Shaping a minibinder against an actinomycete SRPBCC protein

The target was a protein of the SRPBCC family from Actinomycetes, and the sequence used may represent just one domain of it.

Target sequence: MRTVETSATLHAQPDEIWKVIGNPLRWGEWLVIHKSWKTDVPEALETGVTATAAATVMNMPITIDWTFDEVDRFRSIALSGTTRAAVTLALDIRLRAQGATTGVDVVARINGGMIDGPMGGVFAKSIVGALDKSLAKMGALSA

The 80-residue minibinder began as: MNEDVEGYSREELKEAFLFFVERMLPYQSEEEIEKGLKSQVKQVVPDPEEAKEIYRKLRRYYRKNPKSFYKKVREILEKQ

In silico complex, binder last:
Amino acid sequence: MRTVETSATLHAQPDEIWKVIGNPLRWGEWLVIHKSWKTDVPEALETGVTATAAATVMNMPITIDWTFDEVDRFRSIALSGTTRAAVTLALDIRLRAQGATTGVDVVARINGGMIDGPMGGVFAKSIVGALDKSLAKMGALSA
Amino acid sequence: MNEDVEGYSREELKEAFLFFVERMLPYQSEEEIEKGLKSQVKQVVPDPEEAKEIYRKLRRYYRKNPKSFYKKVREILEKQ
């Protein structure tokens, strides 16, 4: 198992950011690993939603079955996923209000498959880089 | 976009390609295999026309010789 973490300060309020990240239809605009949804998704995330996504890591196509384990509006999203290659994922996104800005923390935990082999460090670096870029896109869309 | 692969050595990209072939292909649909092979070749082979040619050769080889495909890819990557 590997844990990767990244953070950013966004010049937007939590409710403005949530208009982006709380709407699964907008995930292709900011989340770098996400390409499209293979199943129908709601316009607003809720705890218990499940959905299947087409994603990529290092341009390798990956199908992910997501479960949104906890959605705390304006504060956090926790989701867990599995792939066809016996990889499990957990992604936690947390918003921290700071007055005029919002701190955004992302923690990703990956277990099995590509992350456990000799290439695990390379894939972890790729995932951290993708999450960093995703936070930058999130900030641009929320401003 | 290939933003998530910037900053990797050619050797790292070759190892990722071999991982894709060895560990991921058994779990992928035909569409995913074609997209993945095309993308992995483009990451390793700088010249776009050479990349297209290598991709077509690998795709044909895979269709005829799936069990020896890993060895074929390894041979091609050693030349890159």
């Amino acid at each position: 198992m590997r844990t990767v973490e990244t953070s950013a300060t966004l010049h937007a309020q939590p409710d403005e950011i949530w208009k982006v990240i709380g709407n699964p239809l907008r995930w292709g605009e900011w989340l770098v690993i996400h390409k499209s949804w293979k199943t129908d998704v709601p316009e607003a995330l809720e705890t218990g939603v499940t959905a299947t996504a087409a994603a990529t890591v290092m341009n390798m196509p990956i199908t992910i079955d997501w479960t949104f384990d906890e959605v705390d509006r304006f504060r956090s999203i926790a989701l867990s996923g599995t792939t066809r290659a016996a990889v499990t994922l957990a992604l936690d996104i947390r918003l921290r209000a700071q007055g005029a800005t919002t701190g955004v923390d992302v923690v990703a935990r990956i277990n099995g498959g590509m992350i456990d082999g000799p290439m695990g460090g390379v894939f972890a670096k790729s995932i951290v880089g993708a999450l960093d870029k995703s936070l930058a896109k999130m900030g641009a869309l929320s401003a | 976009m290939n933003e998530d692969v910037e900053g990797y050595s050619r050797e790292e990209l070759k190892e990722a390609f071999l991982f894709f072939v060895e560990r991921m292909l058994p779990y992928q649909s035909e569409e995913e295999i074609e997209k993945g092979l095309k993308s992995q070749v483009k990451q390793v082979v700088p010249d776009p026309e050479e990349a297209k040619e290598i991709y077509r050769k690998l795709r044909r080889y895979y269709r005829k010789n799936p069990k020896s495909f890993y060895k074929k890819v390894r041979e091609i990557l050693e030349k890159q």

The site centered on the target's stretch from Val57 to Thr63, which includes Met58, Asn59, Met60 and Pro61. Helical residues Met114, Met119, Val122 and Phe123 added greasy surface, while Lys35, Lys38, Arg84, Ala85, Lys125, Ser126 and Lys133 also belonged to the site. All structures and outcomes here were computed, so they are forecasts of binding and not measurements. In each round, a script made one or two swaps in the best binder so far, called the parent, and the variant was compared with it.

1. The swap Q28T was predicted to weaken binding. The binder's Gln28, in a loop, had hydrogen-bonded to the backbone of target Pro61. Threonine hardly reached that residue, probably because it is shorter, and the binder's Met24 also lost touch with target Met60 and Ile62. The starting design remained the parent.

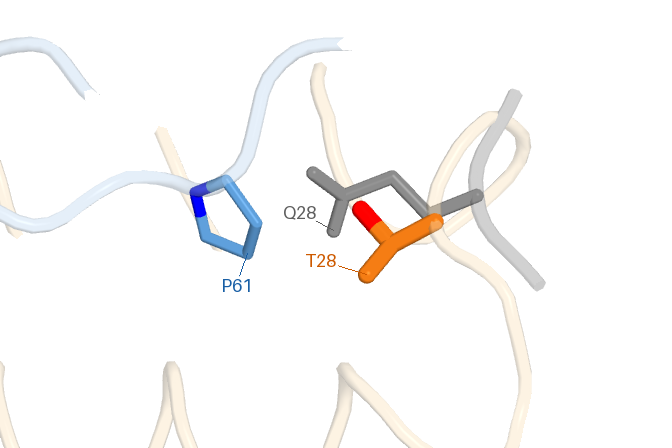
Q28T is shown beside target Pro61, with the old side chain gray, the new one orange and the target's residues blue. Dashes in these pictures mark polar contacts in a single prediction; the text follows the consensus of the predictions, so the two can differ.

2. With V5L, predicted binding was stronger. In the binder's N-terminal loop, both valine and leucine lay against target Met58, but the contacts around them changed. Binder Glu3 traded its contacts with target Lys133 for hydrogen bonds to Met58 and Asn59, and the backbone of binder Met1 bonded to target Lys35, although binder Asn2 lost its bond to Asn59. The longer leucine may have settled the loop in a more favorable position. This variant became the parent.

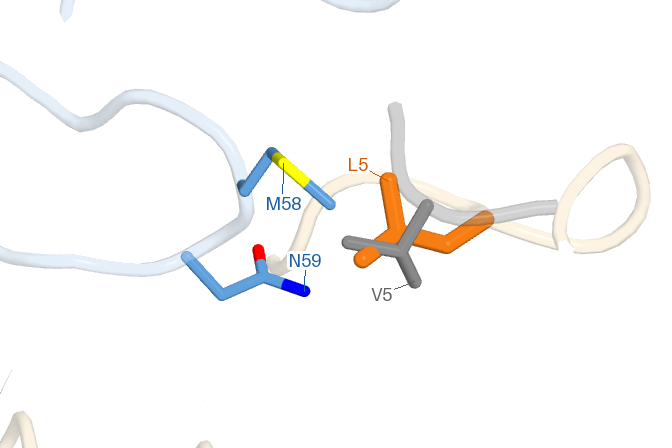
V5L is shown with target Met58 and Asn59.

3. Together, E3Q and E15F were expected to hurt. At binder position 3, glutamine kept the bonds to target Met58 and Asn59, added contacts with Thr56 and Val57, and lost a bond to Ser126. In the binder's first helix, Glu15 had rested on target Met119, and phenylalanine extended this to Val122 and Phe123. Elsewhere, binder Asp4 let go of target Lys133, and binder Gln40 of Met60. Broader contact did not make a better design, and neither swap could be blamed separately. Both were dropped.

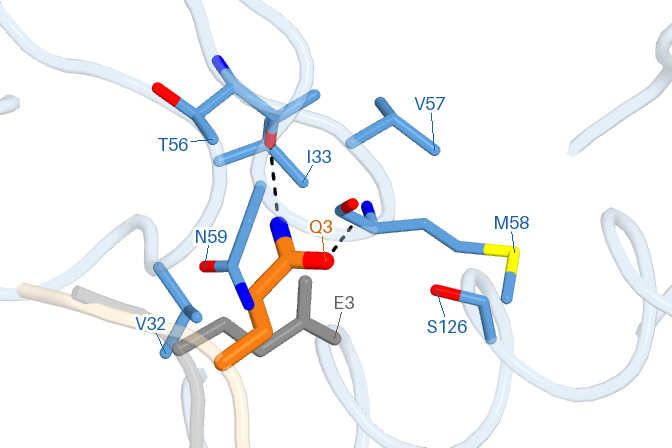
E3Q is shown among target residues including Thr56, Val57, Met58, Asn59 and Ser126.

4. Q43N was predicted to stabilize the complex. Gln43, in the binder's second helix, had touched and hydrogen-bonded to target Asn59. Asparagine kept a bond to Asn59 and added one to the backbone of Met58, while nearby binder Ser39 gained a bond to the backbone of Asn59. The same amide on a shorter stalk apparently fitted this target loop more closely. The swap joined V5L in the parent.

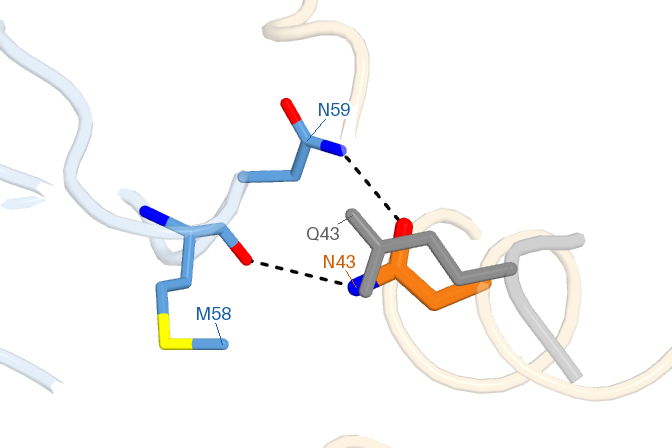
Q43N is shown with target Met58 and Asn59.

5. The pair E15Y and A16R made predicted binding much weaker. In the parent's first helix, Glu15 had touched target Met119 and Ala16 had touched Met58. The variant could not be placed reliably on the target, so its contacts were unknown. A long, charged arginine plausibly suited the greasy surroundings of Met58 poorly, but the tyrosine may have contributed. The parent was unchanged.

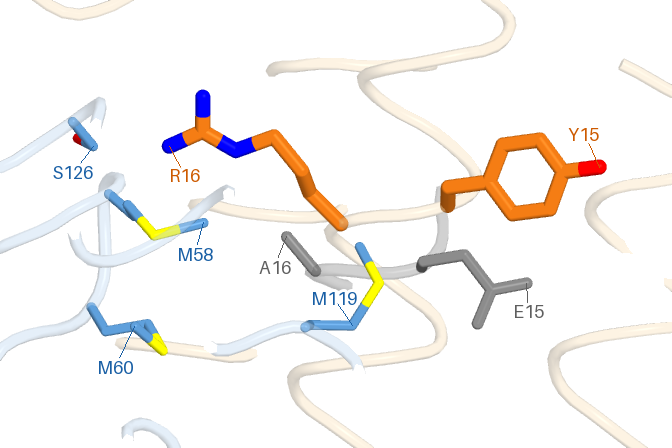
A16R and E15Y are shown with target Met58, Met60, Met119 and Ser126.

6. Q28H was expected to hurt considerably. Histidine preserved the binder's hydrogen bond to the backbone of target Pro61 and also leaned on that residue. Meanwhile, binder Leu5 lost contact with target Met58, and binder Glu32 with Pro61. These changes did not readily explain so large a setback, but keeping the bond was evidently not enough. Glutamine stayed.

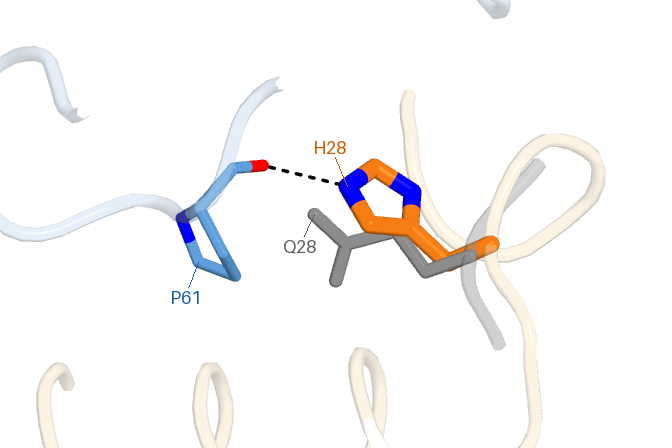
Q28H is shown beside target Pro61.

7. Combining A16S with E32T was predicted to destabilize the complex greatly. Binder Ala16 had sat against target Met58, while Glu32, in the second helix, had lain on target Pro61 and hydrogen-bonded to Thr63. No trustworthy arrangement emerged for the variant. Serine may have been too polar for its surroundings, or threonine too short to replace glutamate, and the pairing left this open. Neither was kept.

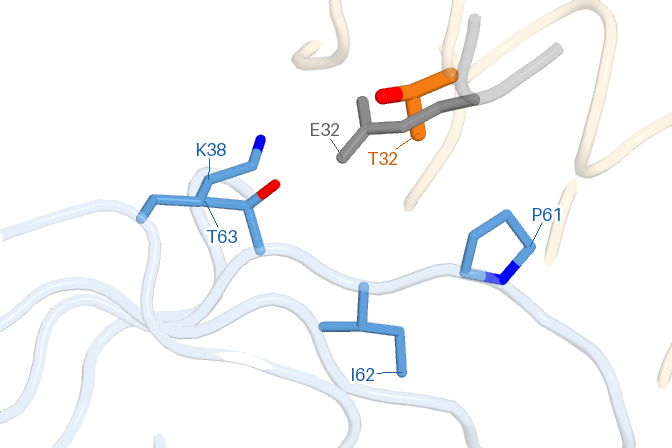
E32T is shown with target Lys38, Pro61, Ile62 and Thr63.

8. Predicted binding was far weaker with E15Q and F19D. At binder position 15, glutamine touched target Met119 just as glutamate had. Phe19, a helical turn away, had rested on target Met114 and Phe123. Aspartate still met Met114, touched Pro118 and bonded to the backbone of Met119, but it lost Phe123. The binder's N-terminal loop also shed contacts with target Met58, Asn59 and Lys125. Putting a charge in place of an aromatic ring on a greasy patch was the likelier cause, though it was not tested alone. The parent stood.

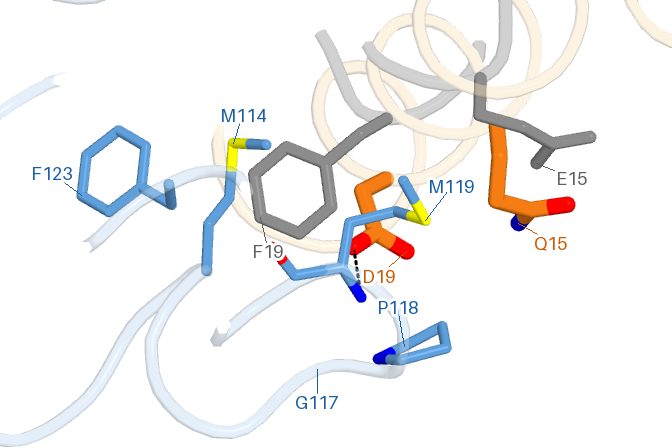
F19D and E15Q are shown with target Met114, Gly117, Pro118, Met119 and Phe123.

9. K35R left predicted binding essentially unchanged. The binder's Lys35, in the second helix, had only grazed target Pro61, whereas arginine settled against it. The positive charge was conserved, and the added contact seemed to matter little. The parent kept its lysine.

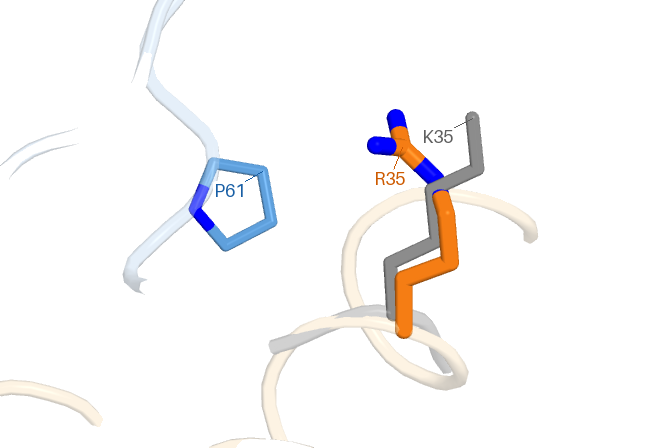
The binder's K35R is shown beside target Pro61.

10. On its own, E32K was predicted to destabilize the complex severely. Binder Glu32 had contacted target Pro61 and bonded to Thr63, and with lysine there was no dependable model of the complex. Target Lys38 had formed a salt bridge with this glutamate in the starting design, so reversing the charge may have introduced repulsion as well as removing a hydrogen-bond acceptor. Glutamate was retained.

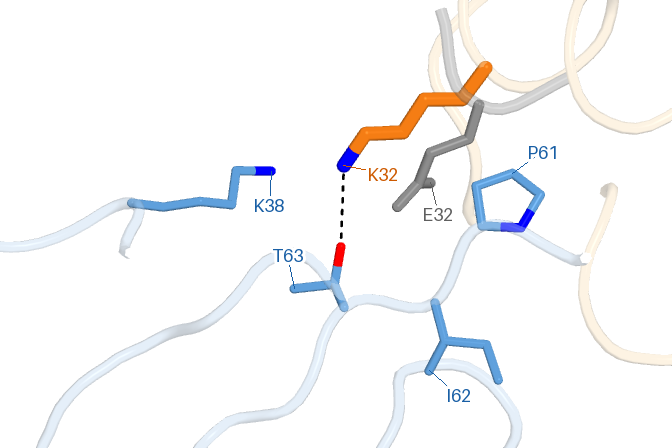
E32K is shown with target Lys38, Pro61, Ile62 and Thr63.

11. M24Y was expected to hurt a great deal. Met24, in the binder's first helix, had nestled among target Met60, Ile62 and Met114. Tyrosine kept Met60 and Ile62 but exchanged Met114 for Ala85. Binder Glu32 also came away from target Pro61, and binder Gln40 from Met60. A rigid ring may have pushed its neighbors out of place where flexible methionine could adapt. The swap was discarded.

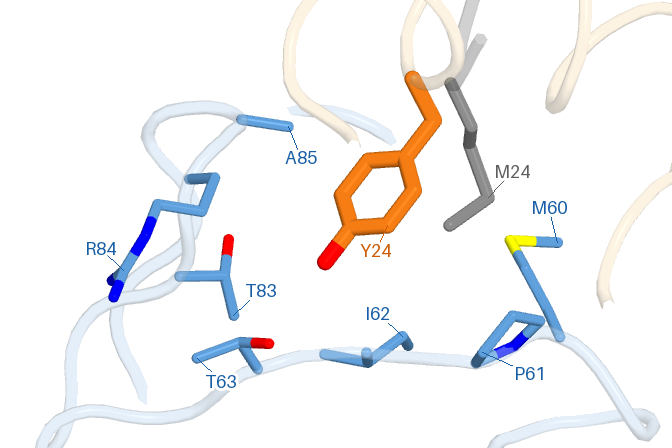
M24Y is shown among target residues including Met60, Ile62, Arg84 and Ala85.

12. The swaps G7M and A16D weakened predicted binding sharply. The backbone of binder Gly7, in the N-terminal loop, had bonded to target Lys125, and binder Ala16 had touched Met58. The variant's position on the target was too uncertain to interpret. Burying aspartate beside methionine would be costly, but losing glycine's flexibility could also have disturbed the loop. Neither swap went forward.

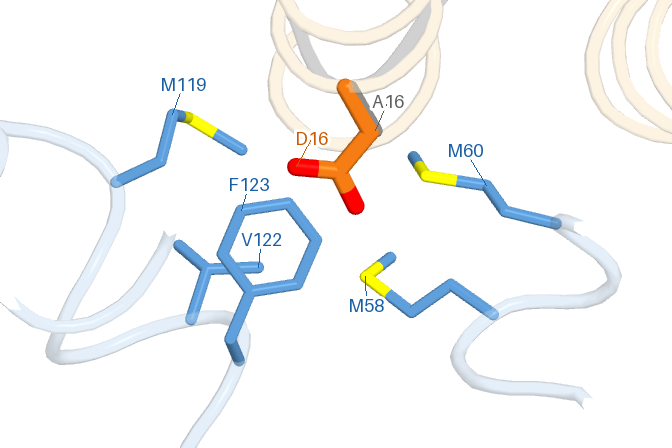
A16D is shown with target Met58, Met60, Met119, Val122 and Phe123, with the variant laid onto the parent's pose.

13. N2E together with A16V was expected to help. At binder position 2, glutamate touched target Asn59 as asparagine had. At position 16, valine reached beyond Met58 to target Met60 and Phe123. Binder Phe19 gained contact with Met60, while binder Met24 and Gln40 lost it, and Met24 also left target Met114. Valine plausibly filled a hydrophobic hollow, which would fit the poor showing of variants with arginine, serine or aspartate there. None of those swaps was made alone, however, and Glu2 may have shared the credit. Both swaps entered the parent.

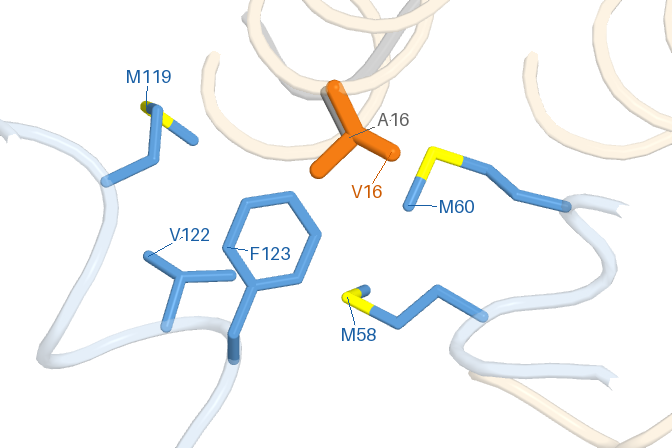
A16V is shown with target Met58, Met60, Met119, Val122 and Phe123.

14. Y27L lowered the predicted strength of binding. Tyr27, in a binder loop, had spanned target Arg84 and Ala85, while leucine reached only Ala85. An aromatic ring offers a broad face to an arginine side chain, and losing that contact probably accounted for the decline. Tyrosine stayed.

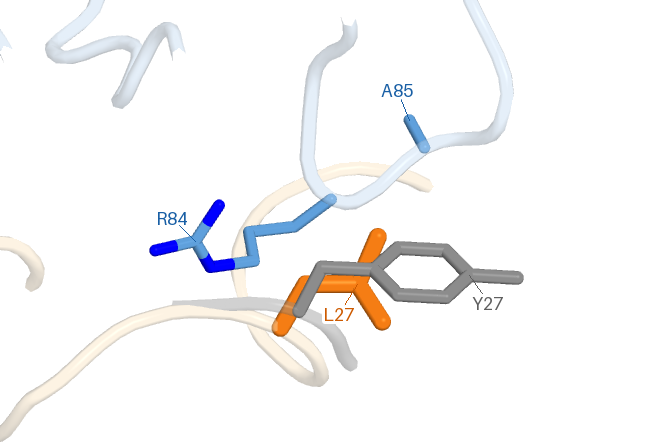
Y27L is shown with target Arg84 and Ala85.

15. With E3P and F19M, the complex was predicted to be much less stable. Binder Glu3 had bonded to target Met58 and Asn59, but proline, which has no backbone NH to donate, made neither bond and merely brushed Lys133. Binder Met1 also lost its bond to target Lys35. At binder position 19, methionine kept target Met114 but moved from Met60 and Phe123 toward Gly117, Pro118 and Met119, much as aspartate had. Either change could have been responsible, and both were set aside.

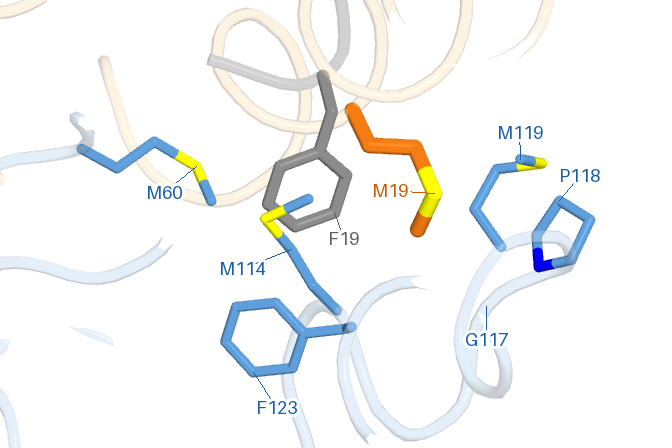
F19M is shown with target Met60, Met114, Gly117, Pro118, Met119 and Phe123.

16. E32D paired with N43L was expected to hurt. In this parent, binder Glu32 had a salt bridge with target Lys38 and a hydrogen bond to Thr63. Aspartate, with the same charge but less reach, lost both and kept only the contact with Pro61. Leucine at binder position 43 touched target Asn59 but could not reproduce asparagine's bonds to Met58 and Asn59, and binder Ser39 lost its bond too. Both swaps removed polar links, so the cost could not be divided between them. The parent was kept.

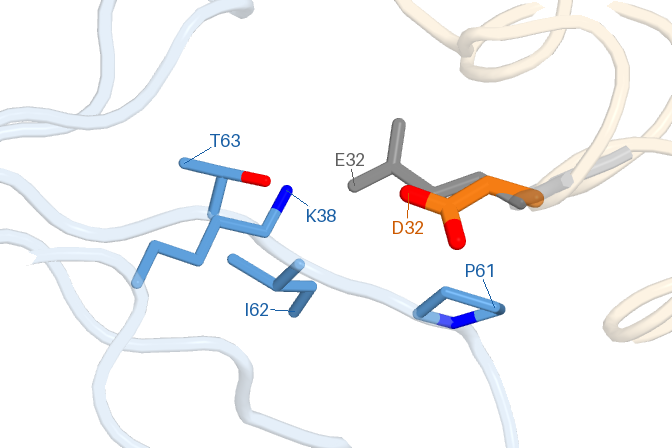
E32D is shown with target Lys38, Pro61, Ile62 and Thr63.

The best design overall came from round 13 and carried N2E, V5L, A16V and Q43N. Its predicted binding was far stronger than that of the starting design, and its interface was modelled with confidence.

Final sequence: MEEDLEGYSREELKEVFLFFVERMLPYQSEEEIEKGLKSQVKNVVPDPEEAKEIYRKLRRYYRKNPKSFYKKVREILEKQ

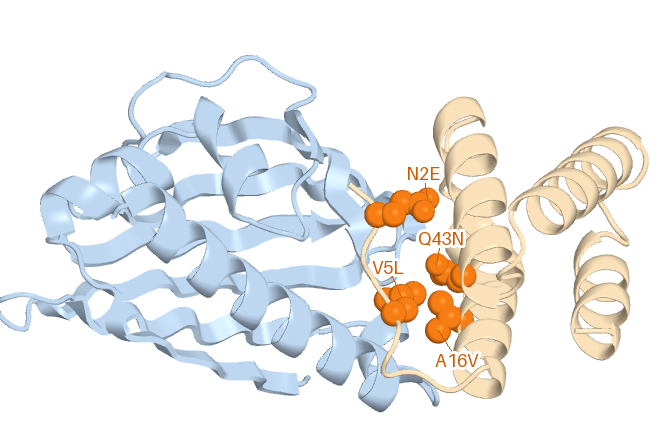
The whole final complex is shown with the target pale blue, the binder pale orange and the side chains that differ from the start as orange spheres.

For this target, the predictions favored a hydrophobic center, with binder Leu5, Tyr8, Val16, Phe19 and Phe20 covering target Met58, Met60, Met114, Val122 and Phe123. The best design had a compact nonpolar side chain at position 16 and an aromatic ring at 19. Around that center, the predictions favored polar groups of the right reach: binder Glu3, Ser39, Gln40 and Asn43 along target Met58 and Asn59, binder Gln28 at the backbone of Pro61, and binder Glu32 at Lys38 and Thr63. At the edge, the binder's Tyr27 was preferred over leucine against target Arg84.

The clearest things to avoid were lysine at binder position 32, tyrosine at 24, and threonine or histidine at 28. Paired swaps also argued, less directly, against polar or charged residues at 16, replacing the ring at 19, proline at 3, a shorter side chain at 32 and a nonpolar one at 43.